# Variants of a minibinder against rat glutathione S-transferase alpha-5

The surface covered by the binder lay on the C-terminal domain of rat glutathione S-transferase alpha-5. It spanned several helices and neighbouring loops, mixing aliphatic and aromatic side chains with charged ones.

Target sequence: DMKERALIDMYAEGVADLELMVLYYPYMPPGEKEASLAKIKDKARNRYFPAYEKVLKSHGQDYLVGNKLSRADVSLVELLYHVEEMDPGIVDNFPLLKALRTRVSNLPTVKKFLQPGSQRKPF

The binder had 63 residues, arranged as two helices joined by a loop.

Starting design: MTYEEILDDLIDRFMKMASFTYFLMENDPSVEWGDPKEIVRRLYERIEKLAAPILKFIEKQNQ

Structure prediction before any mutation:
Amino acid sequence: DMKERALIDMYAEGVADLELMVLYYPYMPPGEKEASLAKIKDKARNRYFPAYEKVLKSHGQDYLVGNKLSRADVSLVELLYHVEEMDPGIVDNFPLLKALRTRVSNLPTVKKFLQPGSQRKPF
Amino acid sequence: MTYEEILDDLIDRFMKMASFTYFLMENDPSVEWGDPKEIVRRLYERIEKLAAPILKFIEKQNQ
């Protein structure tokens, strides 16, 4: 339905905002990379992850929108994987996001993708 | 690097960064994905906005 599609798009756009900062980071001058990385971690810890945790807490359901897996959930979990590479342990502060990551990671389709030798690459 | 080379690299890297999402989009019909055309359009729009600032950074490093 249209309200659920709008929410899915909104949450996925929020994920994209942070992902693009991560995409941009390797191009920065060496003297600015450390500050940029710190800003990405700060935004994840203090703005983006708390917002998504609050969404999950607000309805108590397993997924961000409509009690079913959507692009928003997949995008967020992919972001969690990337941010954890930069800041191990960050997700431990967000138990609902951690549960979501585990839930998505254990889907049969996702397990196949996450096997060693998959096409997924780090930044 | 030229603007076009930066743009191509950003597209390639973003597609690899989003490979999990696109793999599932092709392989899991139970997921609510949305409109693929709009998803791709938004991707290119966002990536194009990054290329000019990146070129500026690269030019500074080569001075």
């Amino acid at each position: 339905d249209m309200k659920e599609r709008a929410l899915i798009d909104m949450y996925a756009e929020g994920v994209a905002d942070l992902e693009l900062m991560v995409l941009y980071y390797p191009y920065m001058p060496p003297g600015e990379k450390e500050a940029s990385l710190a800003k990405i971690k700060d935004k994840a810890r203090n703005r983006y992850f708390p917002a998504y945790e609050k969404v999950l807490k607000s309805h108590g359901q397993d997924y961000l929108v409509g009690n079913k897996l959507s692009r928003a959930d997949v995008s967020l979990v992919e972001l969690l994987y990337h941010v954890e590479e930069m800041d191990p342990g960050i997700v431990d502060n967000f138990p609902l996001l951690k549960a979501l990551r585990t839930r998505v990671s254990n889907l049969p389709t996702v397990k196949k993708f996450l096997q060693p030798g998959s096409q997924r690459k780090p930044f | 690097m030229t603007y076009e080379e930066i743009l191509d690299d950003l597209i390639d890297r973003f597609m690899k960064m989003a490979s999990f999402t696109y793999f599932l989009m092709e392989n899991d019909p139970s997921v609510e994905w949305g409109d693929p055309k709009e998803i791709v359009r938004r991707l290119y729009e966002r990536i194009e906005k990054l290329a000019a600032p990146i070129l500026k950074f690269i030019e500074k490093q080569n001075q």

All structures and binding effects described here were computed, and none was measured. Each variant was made from the best design so far and compared with it.

## 1. Arg13Leu/Leu50Arg

Arg13Leu in the first helix and Leu50Arg in the second left predicted binding about the same. Neither the starting design nor this variant could be placed reliably on the target, so contacts offered no explanation. The starting design was retained.

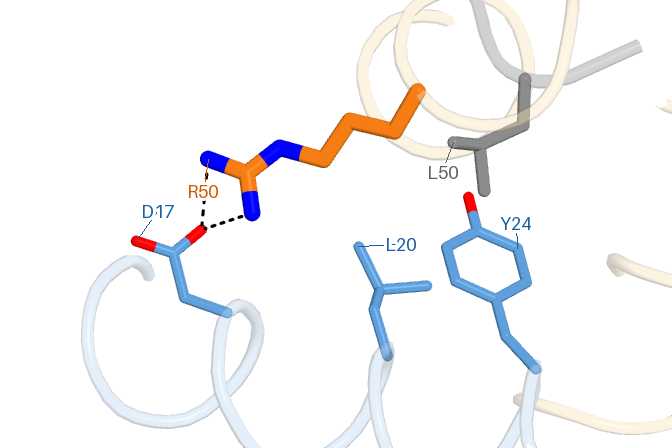
Leu50Arg near target Asp17, Leu20 and Tyr24, with the old binder overlaid on the new pose; the old side chain is gray, the new one orange and target residues blue. Only one of the repeated predictions is pictured each time, with dashes for its possible hydrogen bonds; the text goes by what most predictions agree on, which may be fewer bonds.

## 2. Asp28Gly/Ile39Ser

With Asp28Gly in the loop and Ile39Ser in the second helix, the predicted effect was negative. The edits removed a carboxylate and a branched hydrophobic side chain, but the binding mode remained too uncertain to link either to the decline. Both were discarded.

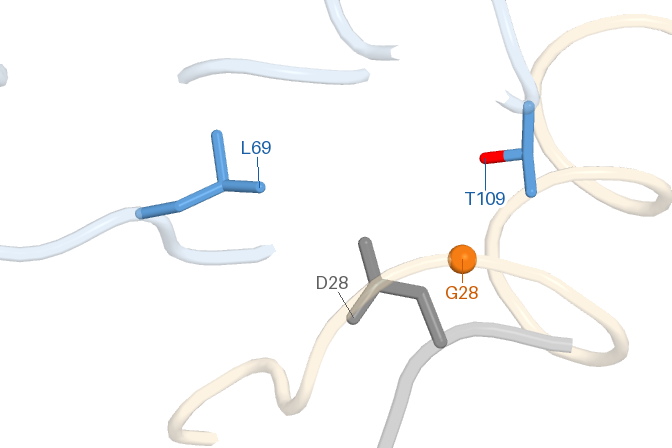
Asp28Gly with target Leu69 and Thr109.

## 3. Ile39Tyr/Arg46Thr

The second-helix variant Ile39Tyr/Arg46Thr was predicted to bind worse than the starting design. It added an aromatic ring and removed a positive charge, again without a dependable model of the interface to interpret. Neither edit was kept.

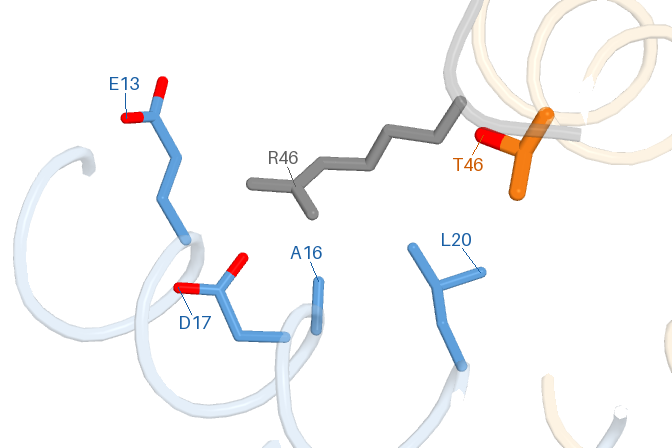
Arg46Thr with target Glu13, Ala16, Asp17 and Leu20.

## 4. Pro53Lys/Phe57Leu

Pro53Lys/Phe57Leu, late in the second helix, had a large positive predicted effect, and this variant became the best design so far. The binder now took up a well-defined position, with its Lys53 against target Tyr24 and its Leu57 against target Tyr24 and Tyr27.

Proline lacks the backbone amide hydrogen that a helix uses for hydrogen bonding, so its removal may have steadied the segment facing these tyrosines. Leucine may also have fitted the rings better than phenylalanine. The two contributions were not separated.

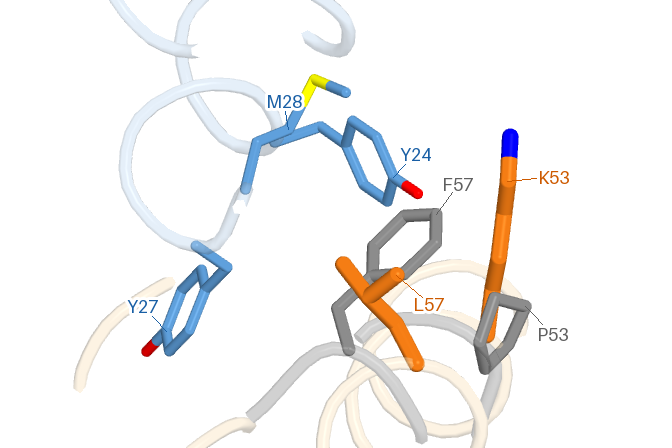
Pro53Lys/Phe57Leu with target Tyr24, Tyr27 and Met28, the old binder overlaid on the new pose.

## 5. Asp9Trp/Ile54Val

Combining Asp9Trp in the first helix with Ile54Val in the second gave much worse predicted binding. Binder Asp9 had hydrogen-bonded to target Tyr27, which tryptophan only grazed. Valine still met target Tyr24 and Tyr27, though with one carbon fewer than isoleucine. Farther away, the backbones of binder Ser19 and Thr21 lost their hydrogen bonds to target Glu78, suggesting a shift in how the binder sat. The pair was dropped.

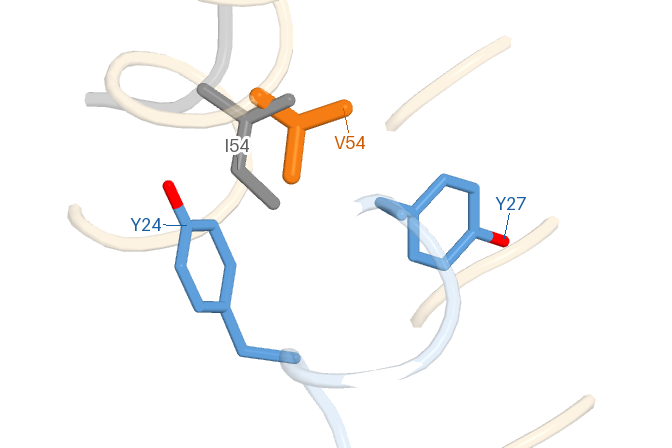
Ile54Val with target Tyr24 and Tyr27.

## 6. Phe20Leu/Phe23Asp

The variant carrying Phe20Leu/Phe23Asp, late in the first helix, was predicted to bind better, and both edits were carried forward. Binder Leu20 gave up the phenylalanine's contacts with target Tyr81 and Val104 but kept those with Val74, Glu78, Val110 and Phe113, including the backbone hydrogen bond to Glu78. Binder Asp23 lay against target Phe113, as its predecessor had.

Binder Met17 also reached target His82, and binder Trp33 gained a backbone hydrogen bond to target Arg71. Less bulk at one or both edited positions may have let the helix settle more comfortably.

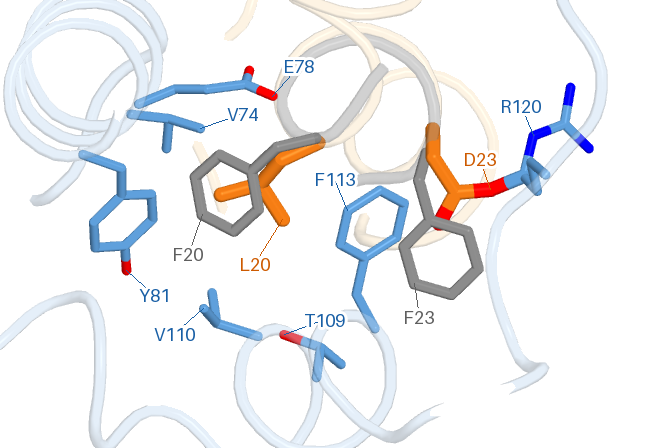
Phe20Leu/Phe23Asp with target Val74, Glu78, Tyr81, Val110 and Phe113.

## 7. Leu43Asp/Ile47Leu

For Leu43Asp/Ile47Leu, in the middle of the second helix, the predicted effect was positive, making this the best design so far. Binder position 43 had no persistent target contact before or after. Position 47 only brushed target Leu20 and, as leucine, Leu23 too.

The benefit was therefore probably indirect. Binder Leu24, Val31 and Arg46 gained contacts with target Val110, Val74 and Ala16, respectively, although others disappeared, including the hydrogen bond from binder Trp33 to target Arg71.

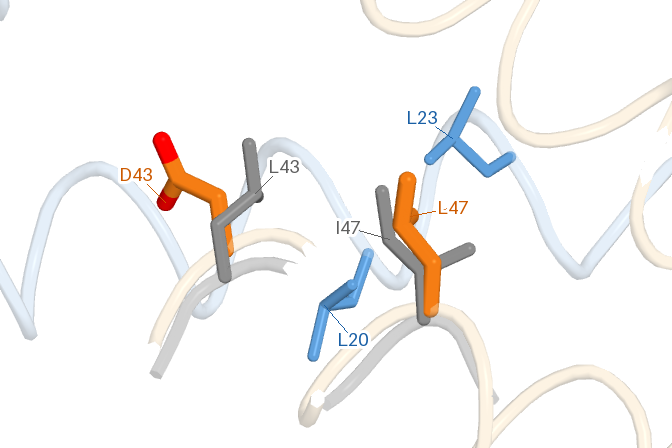
Leu43Asp/Ile47Leu with target Leu20 and Leu23.

## 8. Ile6Tyr/Met17Trp

Ile6Tyr/Met17Trp placed two aromatic residues in the first helix, with a strongly negative predicted effect. Binder Tyr6 engaged target Tyr27 more fully than isoleucine had. Binder Met17 had nestled among target Glu19, Val22, Leu23, His82 and Phe123, whereas tryptophan lost Val22, Leu23 and the backbone hydrogen bond to His82. A rigid indole may have been unable to follow a surface that suited flexible methionine. Neither edit was retained.

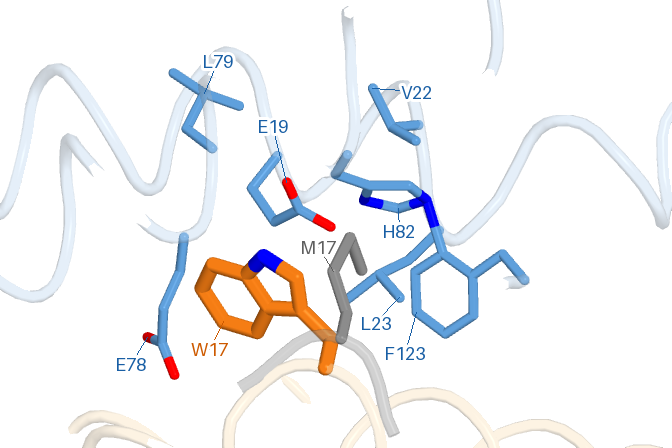
Met17Trp with target Glu19, Val22, Leu23, His82 and Phe123.

## 9. Met17Gly/Ala18Gln

The adjacent first-helix edits Met17Gly/Ala18Gln worsened predicted binding and were set aside. Glycine preserved the backbone hydrogen bond to target His82 but none of methionine's packing. Binder Ala18 had skimmed target Glu78, and glutamine added only glancing contacts with Glu19 and Ser75. The lost packing and glycine's low helix propensity were both plausible causes.

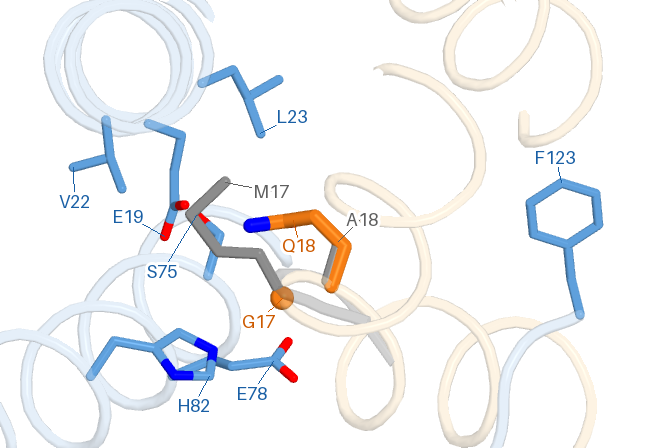
Met17Gly/Ala18Gln with target Glu19, Val22, Leu23, Ser75, Glu78, His82 and Phe123.

## 10. Ile11Glu/Glu32Asp

Predicted binding was essentially unchanged by Ile11Glu in the first helix and Glu32Asp in the loop. Binder position 11, previously without a stable contact, reached target Phe123. Binder Asp32 kept the glutamate's contact with target Ser70 and its backbone pairing with Leu69 and Arg71, and added salt bridges to Arg5 and Lys68. Such bridges may barely repay the cost of displacing water, and binder Met17 meanwhile lost target Phe123. The edits were not adopted.

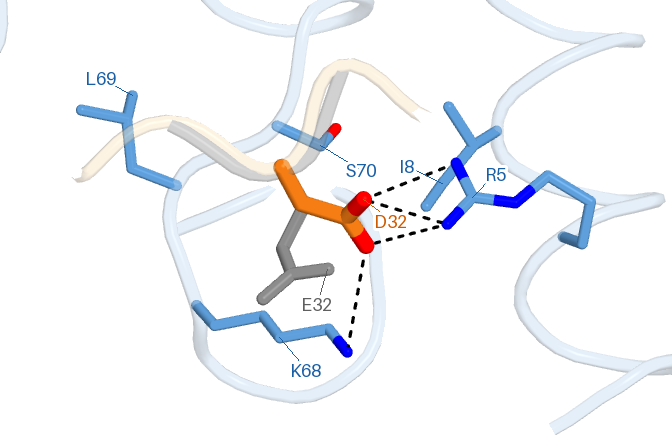
Glu32Asp with target Arg5, Ile8, Lys68, Leu69 and Ser70.

## 11. Asp28Thr/Leu50Tyr

With Asp28Thr in the loop and Leu50Tyr in the second helix, the variant was predicted to bind far worse. Binder Asp28 had hydrogen-bonded to target Thr109, which threonine scarcely reached. Binder Leu50 had rested on target Leu20, Leu23 and Tyr24, and tyrosine lost Leu23. The backbone bond between binder Glu32 and target Leu69 also disappeared. Disturbing two separate parts of the interface may explain the size of the decline, and both edits were rejected.

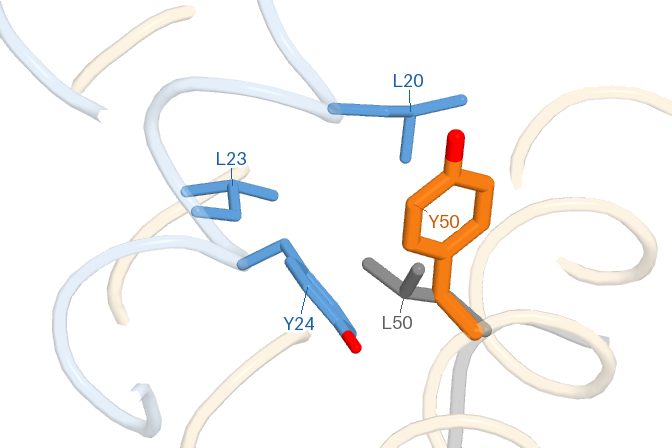
Leu50Tyr with target Leu20, Leu23 and Tyr24.

## 12. Met17Lys/Glu32Leu

Met17Lys in the first helix and Glu32Leu in the loop had a negative predicted effect and were not kept. Of methionine's target partners, lysine retained Leu23 and His82 but lost Glu19, Val22 and Phe123. Binder Leu32 preserved the backbone pairing with target Leu69 and Arg71 and added a contact with Ile8. Position 17 was thus the likelier source of the decline, although it was not edited alone.

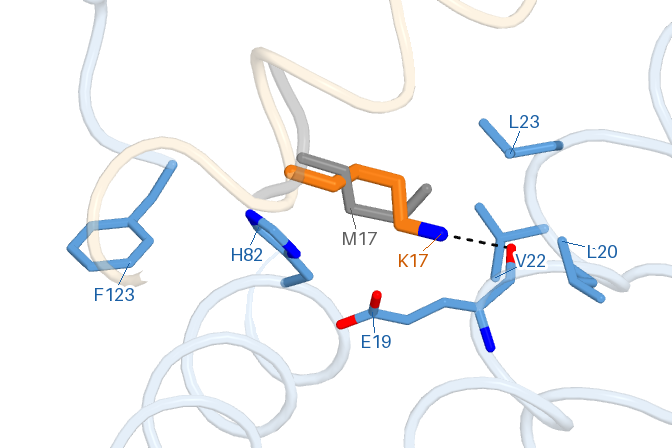
Met17Lys with target Glu19, Leu20, Val22, Leu23, His82 and Phe123.

## 13. Met17Lys/Val31Tyr

When Met17Lys was paired with the loop edit Val31Tyr, predicted binding was far worse. Lysine formed a salt bridge with target Glu85 but kept only His82 among methionine's partners. Binder Val31 had fitted against target Leu69, Ser70 and Val74, while tyrosine met only Leu69. Neighbouring binder Glu32 lost target Ser70 and its backbone bond to Leu69, suggesting that the ring displaced the loop. The variant was discarded.

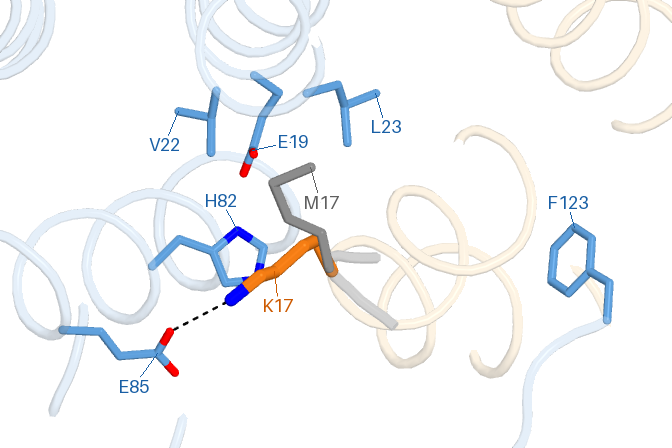
Met17Lys with target Glu19, Val22, Leu23, His82, Glu85 and Phe123.

## 14. Ala18Lys/Arg46Glu

The predicted effect of Ala18Lys in the first helix and Arg46Glu in the second was neutral. Where alanine had made little contact, binder Lys18 formed a salt bridge with target Glu19 and a hydrogen bond to Ser75. Binder Glu46 kept target Leu20 but lost Ala16, and binder Arg42 came close to the like-charged target Arg71. Gains and losses may have cancelled, and the best design so far stood.

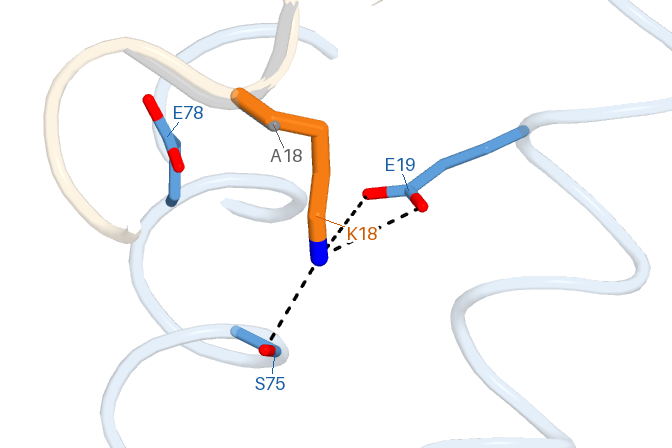
Ala18Lys with target Glu19, Ser75 and Glu78.

## 15. Arg13Asn/Ser30Ile

Arg13Asn in the first helix and Ser30Ile in the loop produced a variant predicted to bind worse. Binder Arg13 had lain against target Leu23 and hydrogen-bonded to its backbone, whereas asparagine only grazed Leu23 and Phe123. Binder position 30 made marginal contact with target Leu69 either way, so the loss of arginine's reach was the more apparent explanation. The neutral result of variant 1, which included Arg13Leu, had come without a defined interface to disrupt. Neither edit was carried forward.

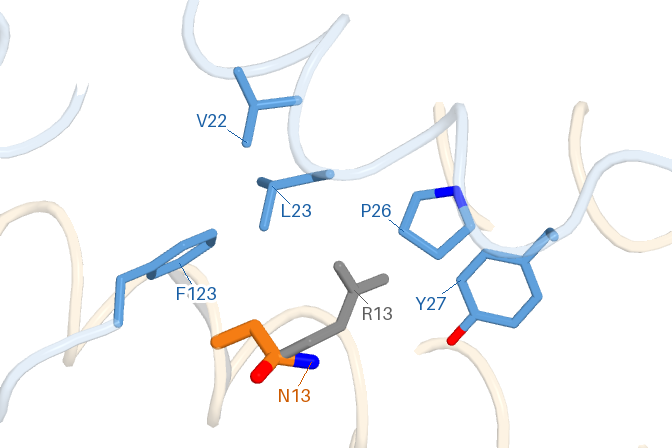
Arg13Asn with target Val22, Leu23, Pro26, Tyr27 and Phe123.

## 16. Leu20Ala/Arg42His

Leu20Ala in the first helix and Arg42His in the second had a large negative predicted effect. Binder Leu20 had contacted target Glu78, Tyr81, Val110 and Phe113, but alanine reached only Phe113. Backbone hydrogen bonds were lost from binder positions 19 and 20 to target Glu78, and from binder Met17 to target His82. At binder position 42, a salt bridge with target Glu13 gave way to a hydrogen bond and packing. An underfilled hydrophobic patch and weaker charge pairing could both have contributed, and the edits were dropped.

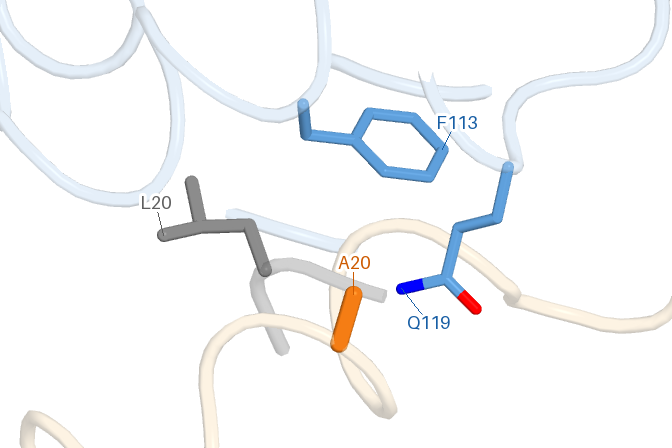
Leu20Ala with target Phe113 and Gln119, the old binder overlaid on the new pose.

## What the predictions favored

The best design overall was variant 7, which carried Phe20Leu/Phe23Asp/Leu43Asp/Ile47Leu/Pro53Lys/Phe57Leu. It was predicted to bind far better than the starting design, with a confidently modelled interface.

Final design: MTYEEILDDLIDRFMKMASLTYDLMENDPSVEWGDPKEIVRRDYERLEKLAAKILKLIEKQNQ

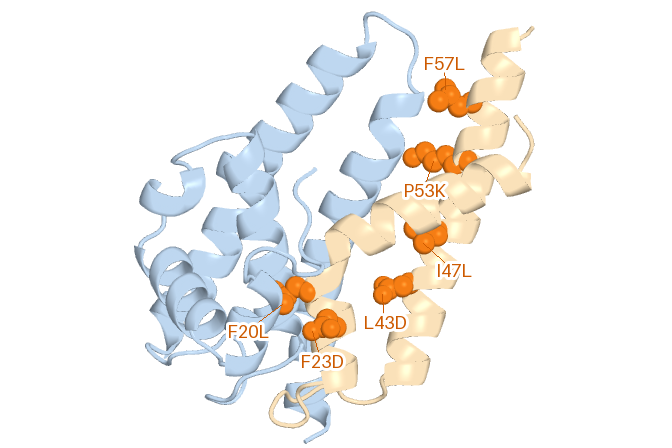
The final complex, with the target pale blue, the binder pale orange and side chains that differ from the starting design as orange spheres.

On the binder's first helix, the predictions favored flexible methionine at position 17, against target Val22, Leu23, His82 and Phe123, and medium-sized leucine at position 20, against target Tyr81, Val110 and Phe113. Hydrogen bonds accompanied this packing, from binder Asp9 to target Tyr27, from binder Arg13 to the backbone of target Leu23, and from the backbone of binder residues 19 to 21 to target Glu78.

On the second helix, they favored a proline-free segment presenting binder Leu50, Lys53, Ile54 and Leu57 to the patch around target Tyr24 and Tyr27, with binder Arg42 opposite target Glu13. In the loop, they favored binder Asp28 beside target Thr109, a compact Val31, and backbone pairing of position 32 with target Leu69 and Arg71, which survived several side-chain changes.

Because edits came in pairs, these preferences remained inferences. The predictions argued against tryptophan, glycine or lysine at binder position 17, alanine at 20, and bulky aromatics at 9, 31 or 50. Variants that added salt bridges at positions 18 or 32 brought no net predicted gain.